The target was GvpF from Eubacteriales, a protein associated with gas vesicle formation. The site on it combined helical surface with β-strands and an adjoining loop, and the binder was a 117-residue nanobody.

Target sequence: MSMTGKYIYCFIAENEKKIFCNSTLSSVTSAVYSIPYKGISAIVSDTNIYEYDPSRKNVRSHQQIVSRIMESYTIIPVAFGTVSNNKLETEKYIANNYDNLVKQLDYFKDKFEVGLRATWNDDFFNEDIENDDIKALKAIVSGKDENEVLIDKVQLGKFVEQATLRKKEEYIALIYEPLSKIAVESNTKDDLPIKTVFNANFLINKTDSDSFDNMVEKLCKPYDKKLNFSYTGPWPPYNFVNIKLKIESDNKKRK

Starting nanobody: EVQLVESGGGLVQPGGSLRLSCVGSGRTLRVNEMGWYRQAPGQEPEFLARIDHDDDTEYADSVKGRFTISRDLAKSTVYLQMDYLKPEDTAVYYCNAKWGPGTDQAWGQGTQVTVSS

Co-folded model of the target and the binder:
């Protein structure tokens, strides 16, 4: 009873209590097991830690457990560091969200997430975004006193930003959009660094894995000199979960 | 199918340097992480360094400051620059690639590094 907290990894369709393996979080090794409520289980470890340091080691351990369970089950992944106060609260969460958890498990069946990020090669960025307006303004700024061209330098920065955004949209249309039509669902992240062209997530059927990989290679290959690509997966479908998993918010309502 | 081939090992004097290379085949691989490990005879394998898909790196304490991992995505190659080599660094060095956070991974055949006078 000294370790009544439940560190939550994921939810699965399972009606029996099972023990799967061990995990180590913050140097504490605990069993990984299921807490069932009707046809759904939370996959958990016992803990007395309620705020976990998001170190690479801890995050890696969490992800390894989720992926291990995903080898045998359709899962709804839970964010790192999610802790329930006890078994009863864990069961109540499943009960309160039962229909939504069933729907989401059905939706994720036989699917996984992949990621594709494109960034400019530093050596090719300026060439790739250059246009006549940028050339003209560079000529005005060149060789003049800094005080004489301050306004022109600000305008040059704005033109570079605008050209960069237009070029990103071009690559999104050429690479991301065709892939999005093959995927079950997809999205791109906002607020990217200037030299990040796009950062995309795709939910794909396991049966489409090889054809999707081939299309990624085909679409990316023409740009191998200008762009660096990071293609990753399979991942648990973190970026496609649409169920609120905020369990700790109930602590304020406890009697 | 993925194959990893290490090269660049050999005999070097204490204080010397070597650069290991690991070339991967299968350009459509969704490799999440590349790493280097070593194993001396009769000992457990030792983690040395890893680089993930965001180019974030991690090093074992025993080699931090002396070894540097890097990669070249265009060549599908990962490197281990080893400086200030010691006799204790003598081992077979292995390249590793991991797909996803699970157990799906590949190993190279290894390359011998010997540090001796």
């Amino acid at each position: 009873m000294s370790m009544t907290g439940k560190y939550i990894y994921c939810f699965i369709a399972e009606n029996e209590k099972k023990i799967f393996c061990n995990s180590t979080l913050s140097s504490v090794t605990s069993a990984v097991y299921s807490i069932p409520y009707k046809g759904i289980s939370a996959i958990v470890s016992d803990t007395n830690i309620y705020e976990y340091d998001p170190s690479r080691k801890n995050v890696r351990s969490h992800q390894q457990i989720v992926s291990r369970i995903m080898e045998s089950y359709t899962i709804i992944p839970v964010a790192f560091g999610t802790v329930s106060n006890n078994k009863l609260e864990t069961e109540k969460y499943i009960a309160n969200n039962y229909d939504n958890l069933v729907k989401q498990l059905d939706y994720f069946k036989d699917k996984f997430e992949v990621g594709l990020r494109a960034t400019w090669n530093d050596d090719f960025f300026n060439e790739d975004i250059e246009n006549d307006d940028i050339k003209a303004l560079k000529a005005i700024v060149s060789g003049k006193d800094e005080n004489e061209v301050l306004i022109d330098k600000v305008q040059l920065g704005k033109f570079v930003e605008q050209a960069t955004l237009r070029k990103k949209e071009e690559y999104i249309a050429l690479i991301y959009e065709p892939l999005s039509k093959i995927a079950v669902e997809s999205n791109t992240k906002d607020d990217l660094p200037i030299k990040t062209v796009f950062n995309a997530n795709f939910l794909i059927n396991k049966t489409d894995s090889d054809s999707f990989d081939n299309m990624v290679e085909k679409l990316c290959k023409p740009y191998d000199k200008k762009l660096n690509f990071s293609y990753t997966g399979p991942w648990p479908p973190y970026n496609f979960v649409n169920i609120k998993l905020k369990i700790e918010s109930d602590n304020k309502k406890r009697k | 199918e993925v194959q990893l081939v290490e090269s660049g090992g050999g005999l070097v004097q204490p204080g010397g340097s070597l650069r290991l290379s690991c070339v991967g085949s299968g350009r459509t691989l969704r490799v999440n992480e590349m790493g280097w490990y070593r194993q001396a005879p009769g000992q457990e394998p030792e983690f040395l360094a890893r680089i993930d898909h965001d180019d974030d790196t991690e090093y074992a304490d025993s080699v931090k400051g002396r070894f540097t991992i890097s990669r070249d995505l265009a060549k599908s190659t990962v490197y281990l620059q080893m400086d200030y080599l010691k006799p204790e660094d003598t081992a077979v060095y292995y390249c590793n690639a991991k797909w996803g956070p699970g157990t799906d991974q590949a190993w190279g055949q290894g390359t011998q590094v010997t540090v001796s006078s």

Residues were numbered sequentially along each chain, with no antibody numbering scheme. All structures and effects on binding described here came from computation, and none was tested at the bench.

In the starting model, CDR1 lay along the target's strand-and-loop segment from Y231 to W235. CDR2 faced the target arginines R56, R60 and R117, and CDR3 reached the target helix carrying Q63, S67 and E71. A script chose the swaps, and each variant was built on and compared with the best design so far, called the working design.

The first variant combined R30Y in CDR1 with D56S in CDR2. R30 had rested against the target's F112 and Y231 to G233, with a hydrogen bond to S209 and a salt bridge to D213, while D56 had paired with target R56. With these swaps, predicted binding got worse, and the starting design was retained. The variant could not be placed reliably on the target. Each swap removed a charge from a salt bridge, so either or both may have been responsible.

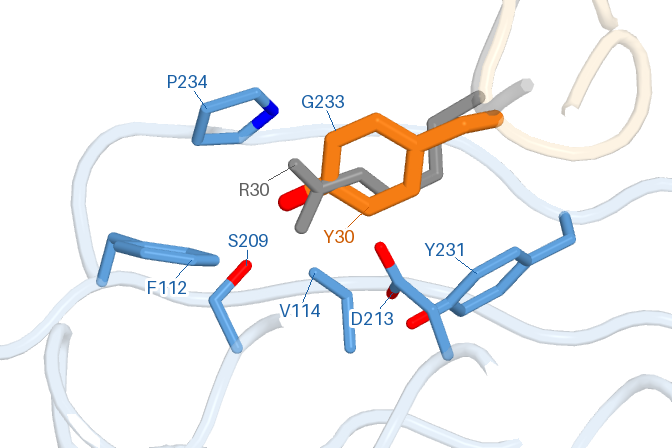
R30Y among target F112, S209, D213 and Y231, with the old side chain in gray, the new one in orange and the target's residues in blue. Throughout, dashed lines are the polar contacts of just the one model drawn; a bond that most other predictions lack is treated as absent in the text.

The next variant carried R50Y in CDR2 and P101I in CDR3. R50 had lain against target R60 despite their shared positive charge, and P101 had contacted target Q63, S67 and W235. What the pair produced was essentially unaltered predicted binding, and it was not kept. Y50 still leaned on R60, while I101 met target S67 and P236. Relief of the charge repulsion either mattered little or was offset at position 101.

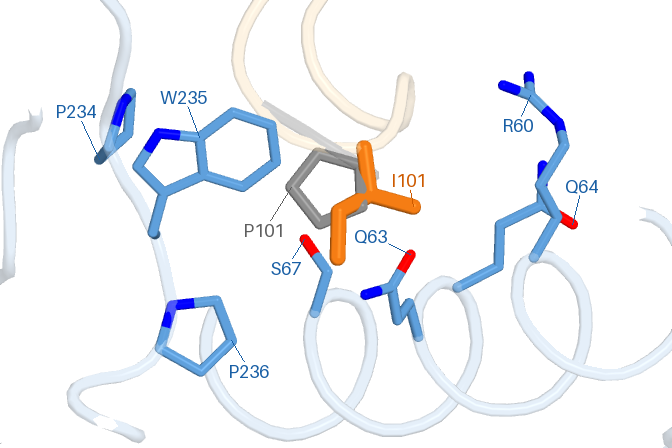
P101I beside target Q63, S67, W235 and P236.

D54T was tried with G102A. D54 had formed a salt bridge with target R117, and G102 had only grazed target S67. For this binder, the swaps were about binding-neutral in the model, so the working design stood. T54 made scant contact with R117, and A102 hardly reached S67. The binder's R30 gained a hydrogen bond to the target's G233 backbone but left F112. The salt bridge at position 54 appeared dispensable in this setting.

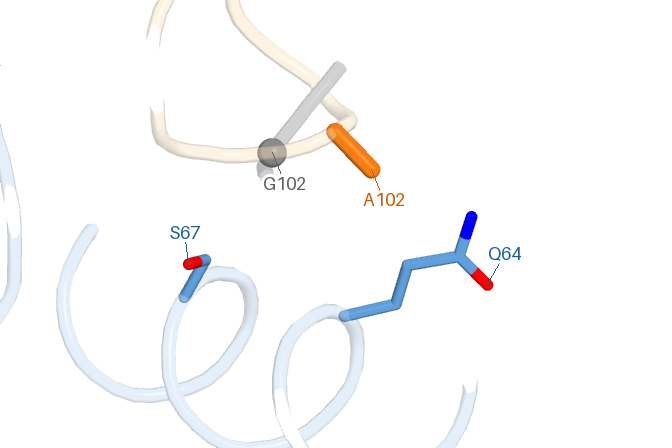
G102A near target Q64 and S67.

Another variant brought together E33V, D56I and G100K. E33 and D56 had made salt bridges with target R60 and R56 respectively, and G100 had skimmed target G233 and P234. Here, predicted binding got far worse, and the swaps were dropped. No dependable pose emerged. Removing two acids and adding a lysine probably suited the arginine-rich surface poorly, and the lysine may also have lacked room.

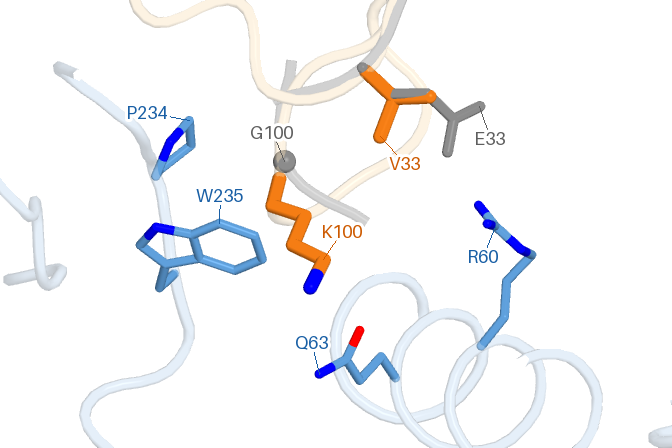
G100K and E33V near target R60, Q63, P234 and W235, with the variant laid onto the earlier design's pose.

V31F was paired with D104T. V31 had lightly touched target Y231 and T232, and D104 had no lasting contact with the target. The result was much weaker predicted binding, and neither swap was kept. The model failed to settle on a binding position, which the sparse original contacts did not explain. A bulky phenylalanine might have altered the shape of CDR1, but that remained conjecture.

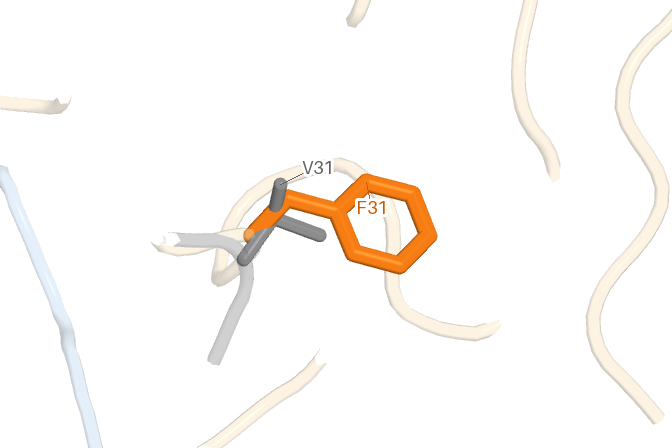
V31F in the variant laid onto the earlier design's pose, with no target residue close enough to be drawn.

D56Y and P101A came next. D56 had lain against target R56 in a salt bridge, and P101 had sat on target Q63, S67 and W235. These swaps helped predicted binding, and both entered the working design. Y56 lay against R56, A101 contacted target Q63 and Q64, and the binder's R30 gained a hydrogen bond to the target's G233 backbone. An aromatic ring can associate favorably with an arginine, which may have made up for the lost charge pair, though the contribution of each swap was unknown.

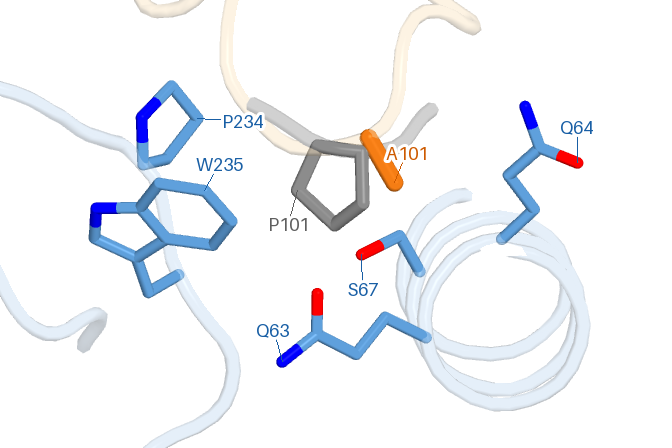
P101A beside target Q63, Q64, S67 and W235.

R30F was then combined with D54Y. By now R30 lay across target V114 and Y231 to G233, with hydrogen bonds to S209 and the target backbone and its salt bridge to D213. D54 paired with target R117. When these two were replaced, modelled binding got far worse, and the variant was discarded. It had no trustworthy pose. Since threonine had been tolerated at 54, the loss of the arginine's polar network was a likely cause, although tyrosine's bulk at 54 could have contributed.

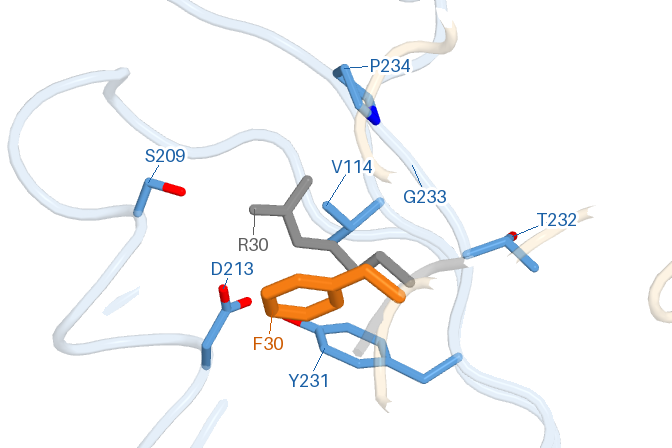
R30F near target V114, S209, D213 and Y231, with the variant laid onto the earlier design's pose.

The following variant carried E33T and G100N. E33 had been paired with target R60, and G100 had brushed the target loop from G233 to W235. What these swaps produced was far weaker predicted binding, so the working design was unchanged. T33 made no persistent contact, and N100 pressed against target P234. CDR2 also changed partners: D52 moved its salt bridge from target R56 to R60, and D54 lost target R117. The missing acid, the added side chain at 100, or both seemed to have shifted how the binder sat.

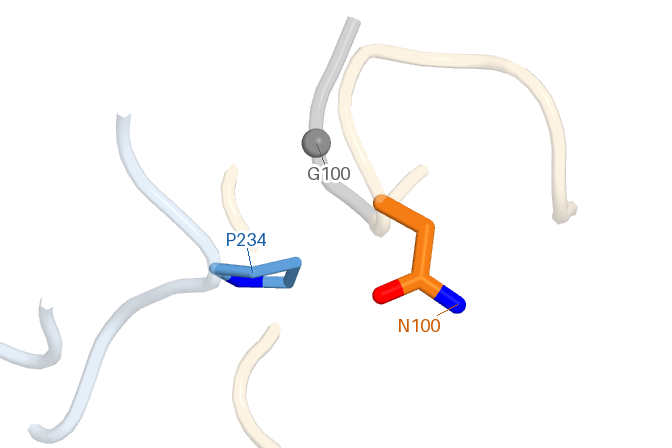
G100N against target P234, with the old binder laid onto the new pose.

G100T was tried with T103Y. G100 had only skirted the target's G233 to W235 loop, while T103 had touched and hydrogen-bonded to target E71. This combination severely hindered predicted binding and was set aside. T100 sat against target P234, and Y103 scarcely reached E71. All three replacements of G100 had now accompanied large losses, suggesting a need for glycine's small size or backbone freedom, though none was made alone.

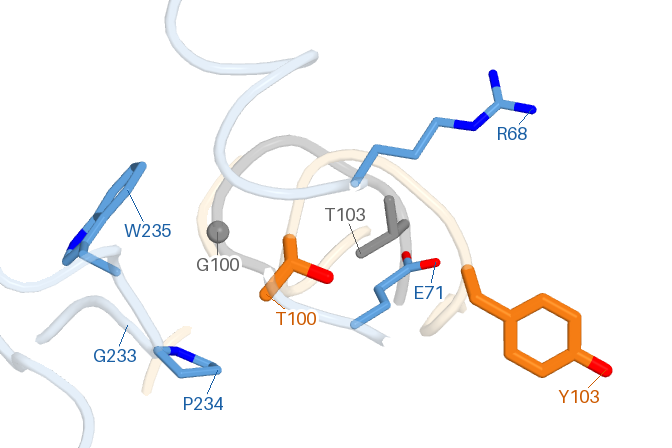
T103Y and G100T near target R68, E71, P234 and W235.

H53T and Y56E changed CDR2 together. H53 had rested on target T232 and made a backbone hydrogen bond to R117, and Y56 had lain along target R56. With this pair, predicted binding stayed about where it was, and the working design remained. T53 hydrogen-bonded to target S230, and E56 formed a salt bridge with R56. Elsewhere, the binder's T103 picked up target S67, while its L29, D52 and A101 each lost a contact. Gains and losses apparently balanced, and R56 seemed to accept either an acid or a ring.

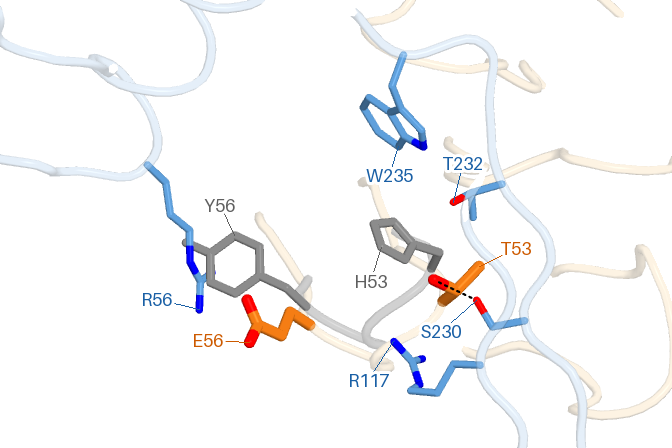
H53T and Y56E near target R56, R117, S230 and T232.

The next variant combined L29P, K98Q and G102P. L29 had contacted target D213 and Y231, K98 had sat near the like charge of target R60, and G102 had no consistent partner. These swaps produced tighter predicted binding, and all three were carried forward. P29 kept the leucine's partners, Q98 lightly touched target R60 and Q64, and P102 grazed target Q64 and R68. In CDR1, V31 gained a backbone-to-backbone hydrogen bond with target Y231, and N32 bonded to the target's G233 backbone. The prolines may have steadied their loops while glutamine removed a repulsion, but these effects could not be separated.

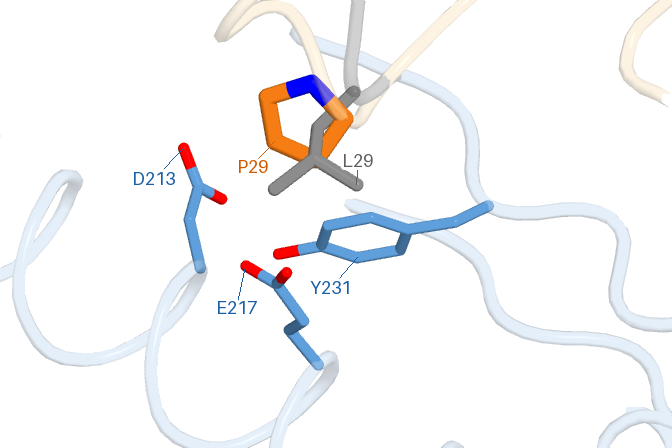
L29P beside target D213, E217 and Y231.

Q98G and T103A then trimmed CDR3. Q98 had made only glancing contact with target R60 and Q64, and T103 had hydrogen-bonded to target E71. The swaps were roughly neutral for predicted binding and were not adopted. Neither new residue held a contact with the target. The bond to E71 therefore seemed minor, so its loss alone was unlikely to explain the earlier drop with G100T and T103Y.

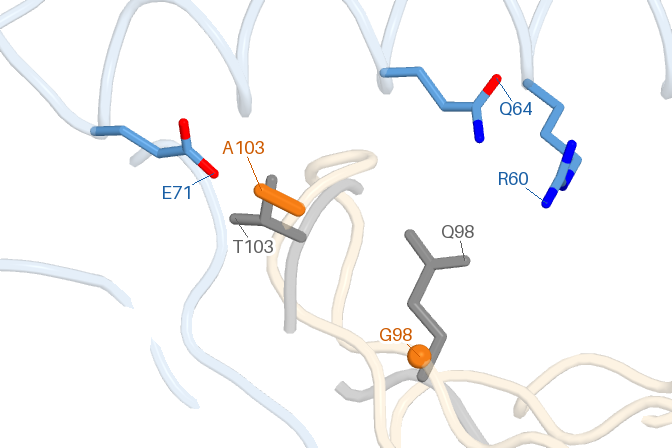
T103A and Q98G near target R60, Q64 and E71.

R30N, R50E and D52Y were introduced together. R30 had spanned target V114 and Y231 to G233, bonding to D213 and the G233 backbone. R50 had lain against target R60, and D52 had formed a salt bridge with target R56. In this case, predicted binding got far worse, and the variant was rejected. The model found no reliable placement, even though E50 offered a charge complementary to R60. Asparagine lacks arginine's reach and charge, making position 30 a plausible cause again, alongside the loss of the acid at 52.

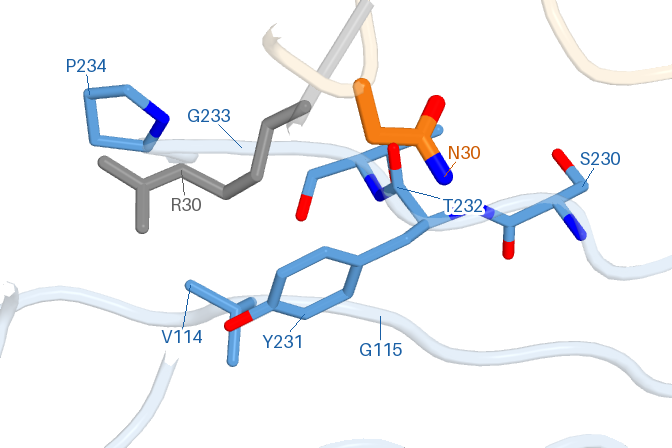
R30N near target V114, Y231, T232 and G233, with the variant laid onto the earlier design's pose.

W99H was paired with A101Y. W99 had just brushed target G233 and P234, and A101 by this stage rested on target E71. What the pair produced was tighter predicted binding, and both swaps joined the working design. H99 made no sustained contact, whereas Y101 lay against target M70, E71 and P234. The binder's Q98 also gained a hydrogen bond to target Q64. The tyrosine probably helped by filling space between the target's helix and loop, though removing the tryptophan may also have mattered.

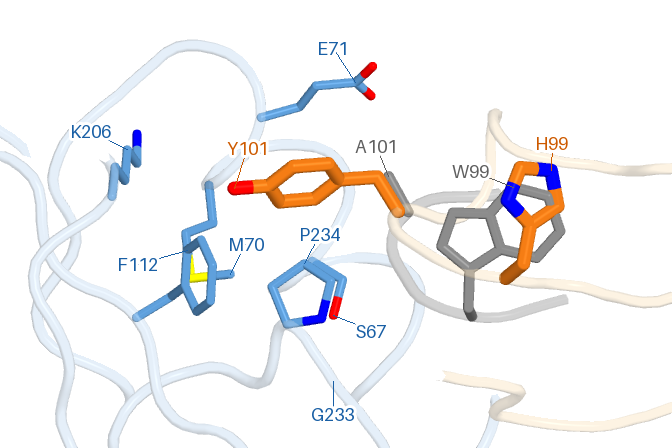
A101Y and W99H near target S67, M70, E71 and P234.

Y101L and P102G followed. Y101 had contacted target M70, E71 and P234, and P102 had settled against target Q64, S67 and R68. These swaps hindered predicted binding and were not kept. L101 retained the tyrosine's partners and added target S67, but G102 only grazed E71. The hydrogen bonds from Q98 to target Q64 and from T103 to target E71 disappeared. Losing the proline's packing and rigidity may have loosened CDR3, although leucine could also have fitted less well than tyrosine.

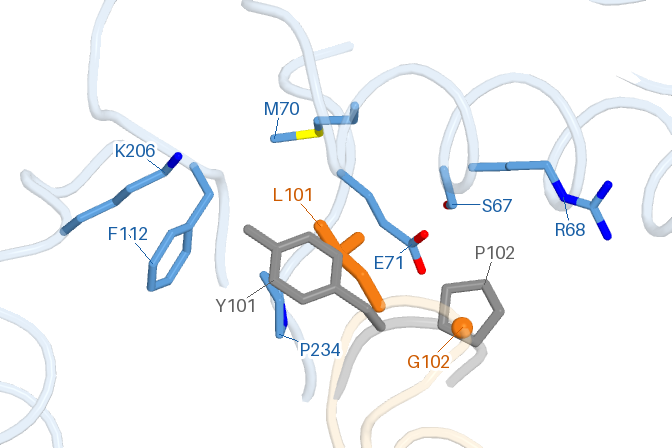
Y101L and P102G near target S67, R68, M70, E71 and P234.

The best design overall was the one completed by W99H and A101Y. It differed from the start by L29P, D56Y, K98Q, W99H, P101Y and G102P. Its predicted binding was far better than the starting nanobody's, and its interface was modelled with confidence.

Final nanobody: EVQLVESGGGLVQPGGSLRLSCVGSGRTPRVNEMGWYRQAPGQEPEFLARIDHDDYTEYADSVKGRFTISRDLAKSTVYLQMDYLKPEDTAVYYCNAQHGYPTDQAWGQGTQVTVSS

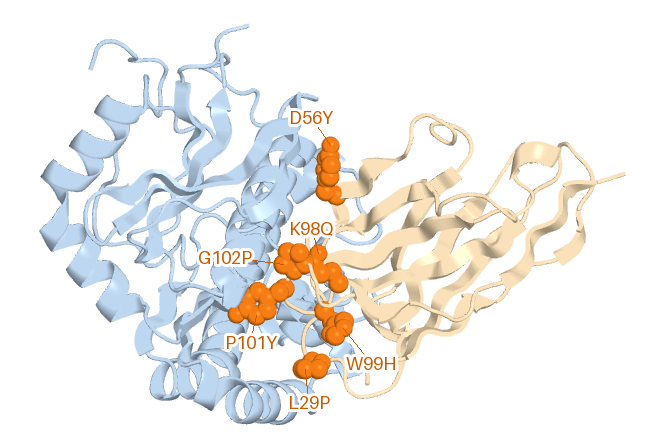
The whole final complex, with the target in pale blue, the binder in pale orange and the side chains that differ from the start as orange spheres.

Taken together, the predictions favored a binder with arginine at position 30, long enough to lie across target F112, V114 and Y231 to G233 and charged to pair with D213. Around it, they favored proline at 29 and hydrogen bonds from binder positions 31 and 32 to the target backbone. Facing the target's arginines, the preferred design kept acids at 33, 52 and 54, tyrosine at 56 and an uncharged residue at 98, though threonine at 54 and glutamate at 56 were tolerated. In CDR3, the models favored glycine at 100, tyrosine at 101 between target M70 and P234, and proline at 102 against the helix. The changes to avoid were replacing the binder's R30, giving position 100 a side chain, removing the acid at 33 or 52, and adding large rings at 31, 54 or 103. Each of these was seen only alongside other swaps, so the predicted penalty belonged to the combination.